# Fitting a minibinder to a Streptomyces DUF3499 protein

The surface this binder covers spans a pair of strands, neighboring loops and an arginine-rich helical stretch, mixing hydrophobic side chains with charged ones. It belongs to a DUF3499 domain-containing protein from Streptomyces, and the sequence used may be just one domain of it.

Target: MDRQQILDSRDWEPGICFRHPCKGEVSTAHVETIRPPAGGIQDIRACEECVLAMEEERAAARLRLAEGADRAPHGGS

Starting minibinder, 78 residues: GKAEIEELEVVPYPSKNPNRRNYIVRLRIGGFTLYLFVELSSSKLDLYFIDKLPYAVIKYEEIDVEEIKRLVKRKLSQ

Co-folded model of the target and the binder:
């Protein structure tokens, strides 16, 4: 995984990291847009460390899903 | 069967809407750590998953959303 490519692909702005709000205002990137049916768009942002950690977690999840598909119950025995 | 909720932490998160309070919920469930976004208005608590790919490891039907909502409300009333 190329850390520089992950970081360079994002727009960084001051904000509050959703996983470490105690850090206060730091450089953050957009993670998720929450669009409630009643309106009111909410922007979820993460700091550099969390962006990198989330990409690692996503890669691990993809691997586990692939392993789970190989061991699907249809395989029987 | 529902995955066991092992830990639940609620932390305030900025809101651009002054009529709403936002929270991040860090949840330990079934051996995983998940993050949820919670929006609280005067009478309604809405819950949203952040970054859905990790949730593909745990089936949504194994997550007891009603219990999570109850625990969040309890924490916020303390």
């Amino acid at each position: 995984m190329d850390r520089q490519q992950i970081l360079d692909s994002r727009d960084w702005e001051p904000g509050i990291c959703f996983r470490h709000p105690c850090k206060g205002e730091v450089s953050t990137a957009h993670v998720e847009t929450i669009r409630p049916p009643a309106g009111g768009i909410q922007d979820i942002r993460a700091c550099e460390e969390c962006v990198l950690a989330m990409e690692e977690e996503r890669a691990a999840a993809r691997l586990r899903l692939a392993e789970g598909a190989d061991r699907a119950p249809h395989g029987g025995s | 069967g529902k995955a066991e909720i092992e830990e639940l932490e609620v932390v305030p998160y900025p809101s651009k809407n002054p009529n709403r309070r936002n929270y991040i919920v860090r949840l330990r469930i079934g051996g995983f750590t998940l993050y949820l976004f919670v929006e609280l208005s005067s009478s309604k608590l809405d819950l949203y998953f952040i970054d859905k790919l990790p949730y593909a490891v745990i089936k949504y039907e194994e997550i007891d959303v009603e219990e999570i909502k109850r625990l969040v409300k309890r924490k916020l009333s303390q």

All structures and binding outcomes here are computed, so read them as plausible estimates rather than measurements. Each variant makes substitutions in the running best, which at first is the starting design.

## 1. Leucine 53 and tyrosine 55

Changing leucine 53 to glutamate and tyrosine 55 to asparagine leaves predicted binding about the same. Leu53 rests against the target's Arg58 and Arg62, whereas glutamate finds no steady partner despite its complementary charge. The new Asn55 meets Arg58, while contacts with target Ala61 and Leu65 disappear. The starting design stays.

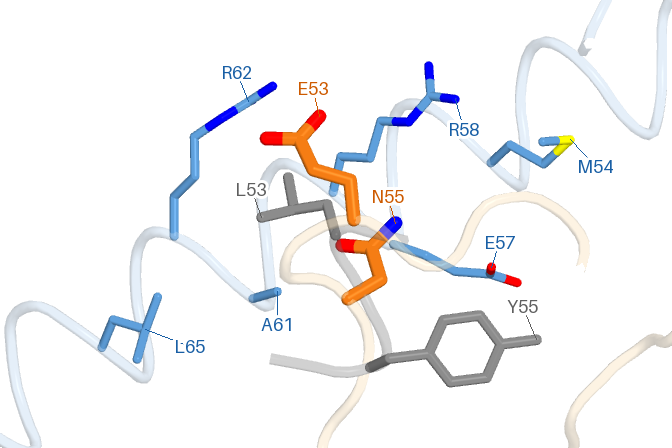
Leucine 53 to glutamate and tyrosine 55 to asparagine, with old side chains gray, new ones orange, and target residues including Arg58 and Arg62 blue. Throughout, dashed lines are the polar contacts of just the one model drawn; the discussion ignores those that don't recur across predictions.

## 2. Alanine 56

With alanine 56 to proline, predicted binding is essentially unchanged. Position 56 leaves target Leu65, and binder Asp51 loses its salt bridge to target Arg58, but binder Lys52 gains a backbone hydrogen bond to that arginine. This loop seems able to trade contacts at little cost.

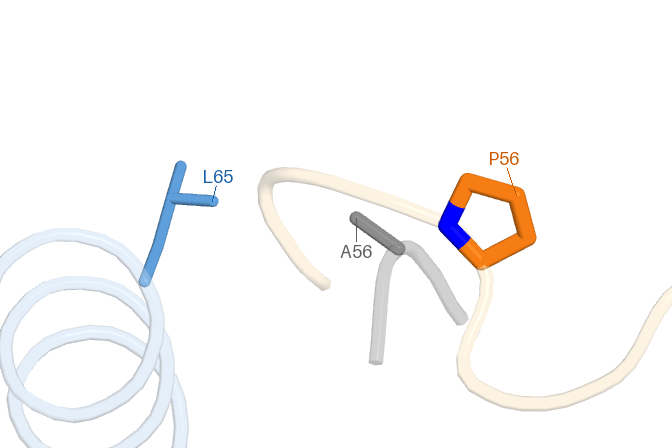
Alanine 56 to proline, beside target Leu65.

## 3. Arginine 20 and phenylalanine 32

Arginine 20 to tyrosine, with phenylalanine 32 to isoleucine, makes no appreciable difference to predicted binding. Tyrosine settles against target Ala38, which arginine only brushes, and either residue at 32 merely grazes target Arg64. Binder Tyr13 loses its hydrogen bonds to the target backbone, perhaps offsetting any gain.

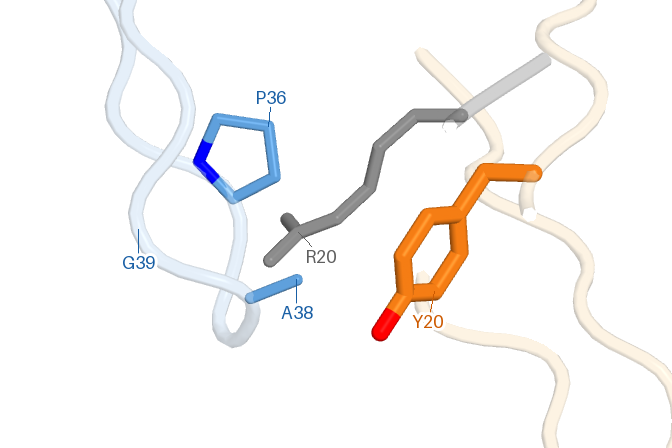
Arginine 20 to tyrosine, near target Pro36, Ala38 and Gly39.

## 4. Glutamate 4 and proline 54

After glutamate 4 to proline and proline 54 to serine, predicted binding holds about level. Position 4 has no lasting target contact in either form, and position 54 only skims the target helix, so there is probably little at stake.

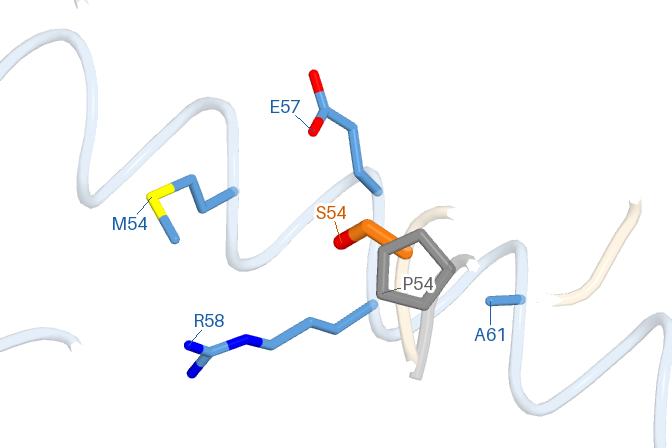
Proline 54 to serine, near target Met54, Glu57, Arg58 and Ala61.

## 5. Arginine 20

Arginine 20 to valine improves predicted binding. Valine sits against target Ala38, while binder Glu39 gains a hydrogen bond to that alanine's backbone and binder Phe37 reaches target Pro36. Hydrogen bonds from binder Tyr13 and Asn22 are lost.

Tyrosine also reaches Ala38 in variant 3, so that contact alone may not be enough. A compact side chain plausibly lets its neighbors fit the target loop more closely. This variant becomes the running best.

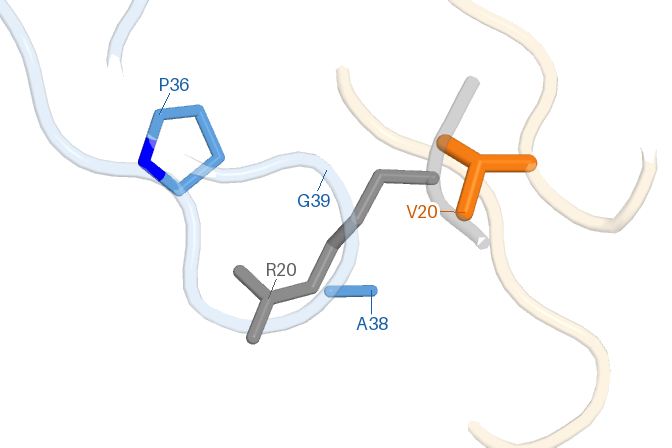
Arginine 20 to valine, near target Pro36, Ala38 and Gly39.

## 6. Isoleucine 50

Changing isoleucine 50 to tyrosine sharply reduces predicted binding. Tyrosine keeps isoleucine's contacts with target Phe18 and Ile44 and adds Glu32. Next door, however, binder Asp51 loses its backbone hydrogen bond to Glu32 and its salt bridge to target Arg58. The larger ring may push this binder loop out of place.

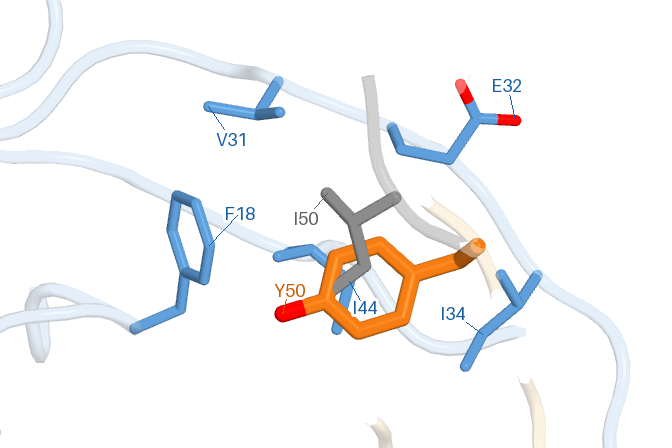
Isoleucine 50 to tyrosine, among target Phe18, Glu32 and Ile44.

## 7. Proline 14 and glutamate 39

With proline 14 to valine and glutamate 39 to phenylalanine, predicted binding is reduced. Val14 still touches target Ile16 and adds a backbone hydrogen bond to Gln42. Phenylalanine covers the same target loop as glutamate but drops the hydrogen bonds to the backbone of Ala38 and Gly39. That is a likely cost, though neither substitution is tested alone.

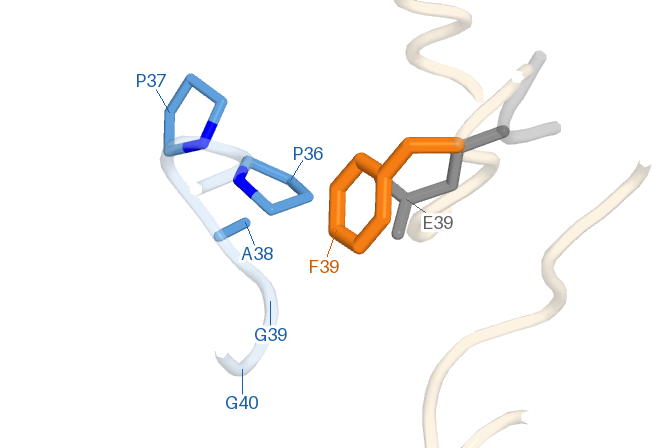
Glutamate 39 to phenylalanine, along target Pro36 through Gly40.

## 8. Valine 20 and asparagine 22

Pairing valine 20 to isoleucine with asparagine 22 to arginine greatly reduces predicted binding. Position 20 still meets target Ala38, and position 22 still only grazes target Gln42. Binder Glu39, though, loses its packing against Ala38 and its hydrogen bond to target Gly39. Extra bulk at either position could be responsible.

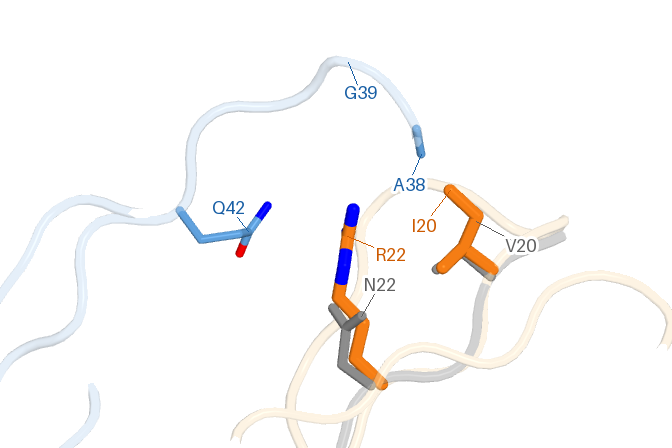
Valine 20 to isoleucine and asparagine 22 to arginine, with target Ala38, Gly39 and Gln42.

## 9. Glutamate 39 and valine 57

Glutamate 39 to lysine plus valine 57 to alanine reduces predicted binding. Lysine keeps the hydrogen bond to target Gly39 but gives up Pro36 and Ala38. Ala57 engages the target helix more than valine does, yet the binder shifts and loses target Ile16. Gains on the helix apparently fail to repay losses on the loops.

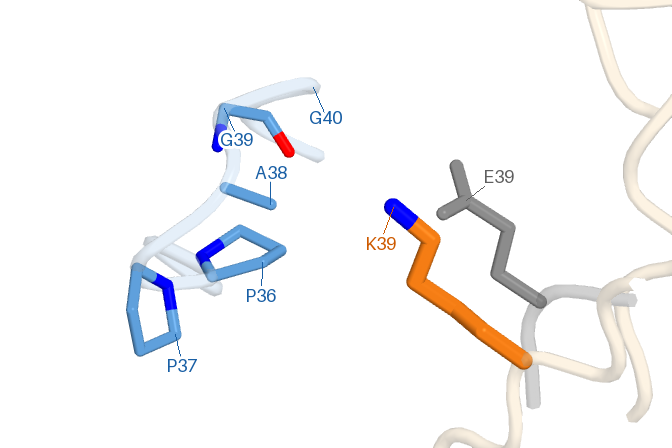
Glutamate 39 to lysine, along target Pro36 through Gly40.

## 10. Asparagine 17

On changing asparagine 17 to arginine, predicted binding is strongly reduced. The residue's hydrogen bond moves from the backbone of target Ala38 to Gly39, while binder Val20 and Phe37 lose their contacts with that loop. The long arginine probably disturbs a close local fit.

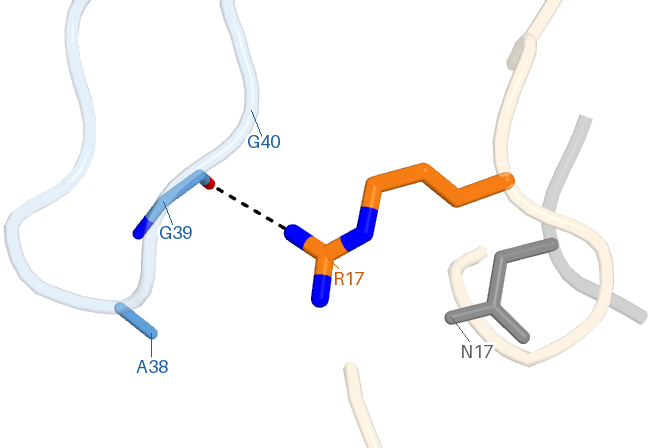
Asparagine 17 to arginine, beside target Ala38, Gly39 and Gly40.

## 11. Valine 11 and tyrosine 35

Together, valine 11 to methionine and tyrosine 35 to tryptophan improve predicted binding. Their target partners stay the same: Pro21 for position 11, and Phe18 and Arg19 for position 35. The larger side chains may cover these residues more fully, although the credit cannot be divided. Both join Val20 in the running best.

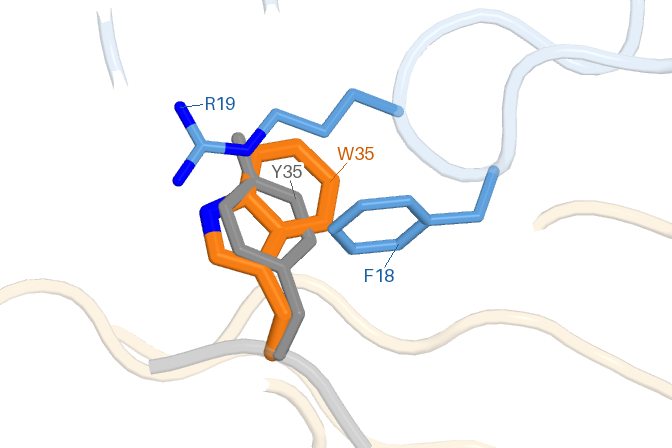
Tyrosine 35 to tryptophan, with target Phe18 and Arg19.

## 12. Isoleucine 24

Isoleucine 24 to aspartate leaves predicted binding much reduced. Aspartate stays against target Phe18 and also reaches Arg19, without forming a salt bridge. Replacing a hydrophobic partner of Phe18 with a charge probably carries a steep cost in shedding water.

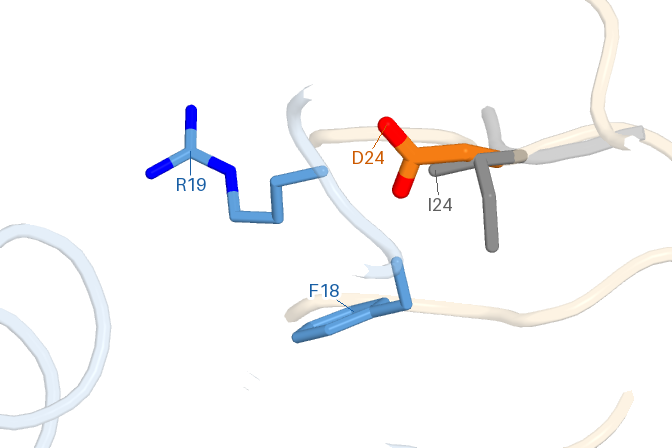
Isoleucine 24 to aspartate, with target Phe18 and Arg19.

## 13. Tyrosine 13 and glutamate 39

With tyrosine 13 to phenylalanine and glutamate 39 to aspartate, predicted binding is reduced. The ring at 13 still lies against target Ile16 and Phe18. Asp39 retains target Pro36 but loses the hydrogen bonds to Ala38 and Gly39. This suggests that reach matters as well as charge, though the missing tyrosine hydroxyl could contribute.

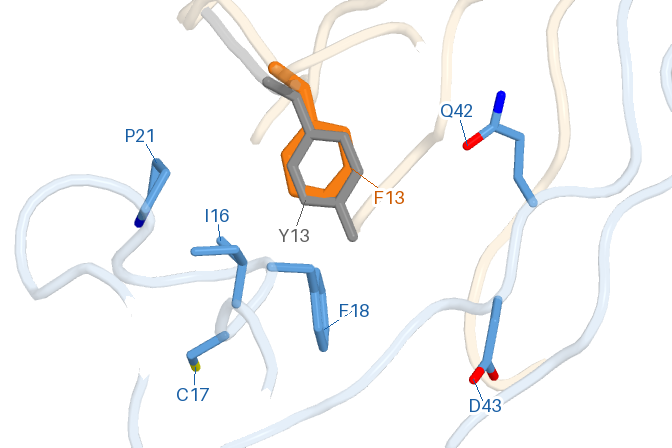
Tyrosine 13 to phenylalanine, near target Ile16, Phe18 and Pro21.

## 14. Isoleucines 24 and 50

Isoleucine 24 to leucine and isoleucine 50 to lysine bring a large reduction in predicted binding. Leucine preserves contact with target Phe18, whereas lysine loses both Phe18 and Ile44 and finds no stable replacement. The vacated hydrophobic patch is the likelier cause.

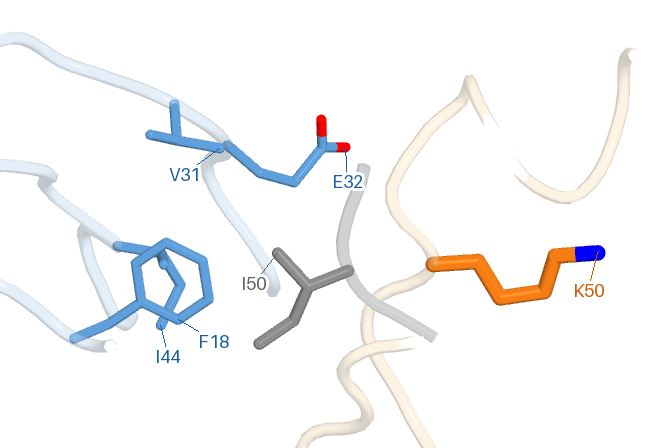
Isoleucine 50 to lysine, with target Phe18, Glu32 and Ile44.

## 15. Aspartate 46 and tyrosine 48

Combining aspartate 46 to glutamate with tyrosine 48 to proline severely reduces predicted binding. Position 46 still touches target Pro37, and position 48 target Ile34 and Pro36. However, the binder repositions, and its Val20, Phe37 and Glu39 each lose a contact with the target loop. Proline lacks a backbone amide hydrogen and may distort the strand it sits in.

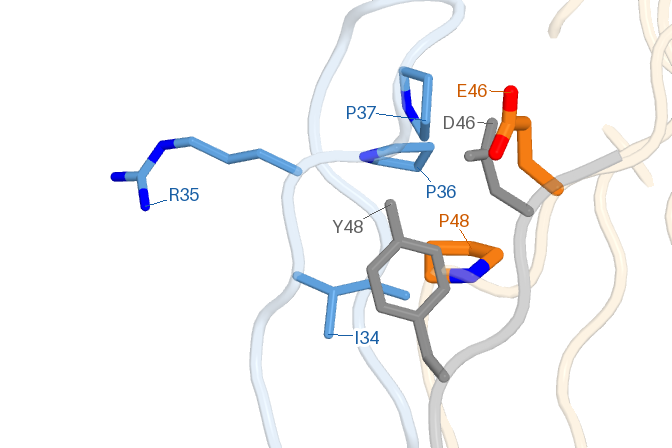
Tyrosine 48 to proline and aspartate 46 to glutamate, along target Ile34 through Pro37.

## 16. Methionine 11

Methionine 11 to tryptophan reduces predicted binding. Tryptophan keeps target Pro21, adds Arg19 and hydrogen-bonds to the backbone of Phe18, while elsewhere binder Asp46 loses target Pro37. The contacts do not clearly explain this result.

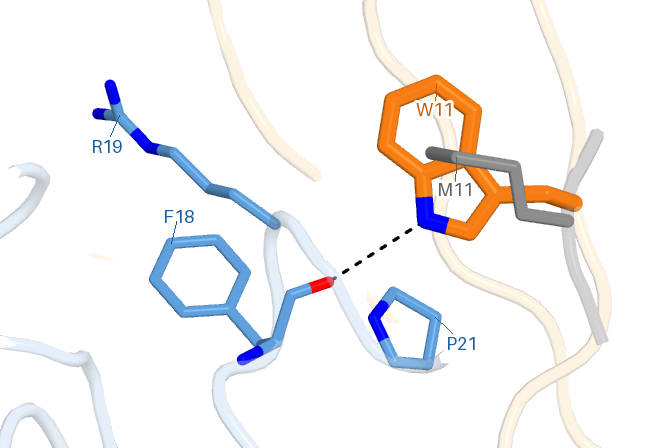
Methionine 11 to tryptophan, near target Phe18, Arg19 and Pro21.

## 17. Proline 12 and isoleucine 50

After proline 12 to valine and isoleucine 50 to tyrosine, predicted binding is greatly reduced. Either residue at 12 only brushes target Pro21, and Tyr50 again adds target Glu32 to Phe18 and Ile44. Variant 6 points to tyrosine as the cause. Here binder Asp51 keeps its bonds, so a poor fit of the ring itself may better explain both results.

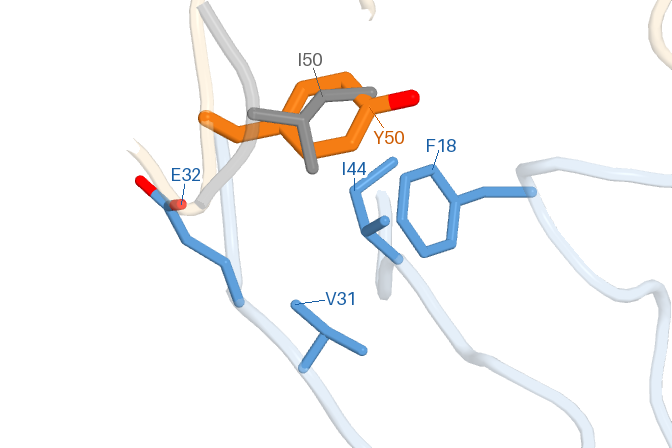
Isoleucine 50 to tyrosine, with target Phe18, Val31, Glu32 and Ile44.

## What this target wants

The overall best is variant 11, carrying arginine 20 to valine, valine 11 to methionine and tyrosine 35 to tryptophan. Its predicted binding is greatly improved over the start, and its interface is modelled with confidence.

Final design: GKAEIEELEVMPYPSKNPNVRNYIVRLRIGGFTLWLFVELSSSKLDLYFIDKLPYAVIKYEEIDVEEIKRLVKRKLSQ

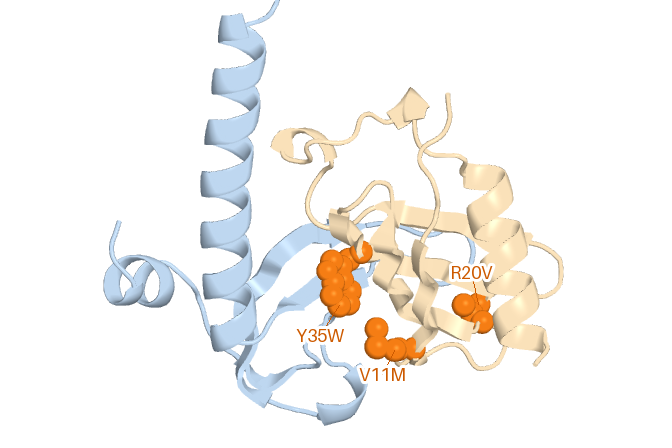
The final complex, with the target pale blue, the binder pale orange, and side chains that differ from the start as orange spheres.

The predictions favor hydrophobic cover around target Phe18, Ile34 and Ile44, supplied by binder isoleucines at 24 and 50 and aromatic rings at 13, 35, 37 and 48. The binder pairing of Trp35 with Met11, which rests on target Pro21, fares best.

Along the target loop from Pro36 to Gly39, they favor a compact valine at binder position 20, asparagine over arginine at 17, and a glutamate at 39 long enough to hydrogen-bond to the backbone. Contacts with the arginine-rich helix appear more negotiable.

The predictions argue against charge at binder positions 24 and 50, tyrosine at 50 and tryptophan at 11. Proline at 48 and added bulk at 20 and 22 together also look unfavorable, though that evidence, like the case against lysine at 50, comes from paired substitutions.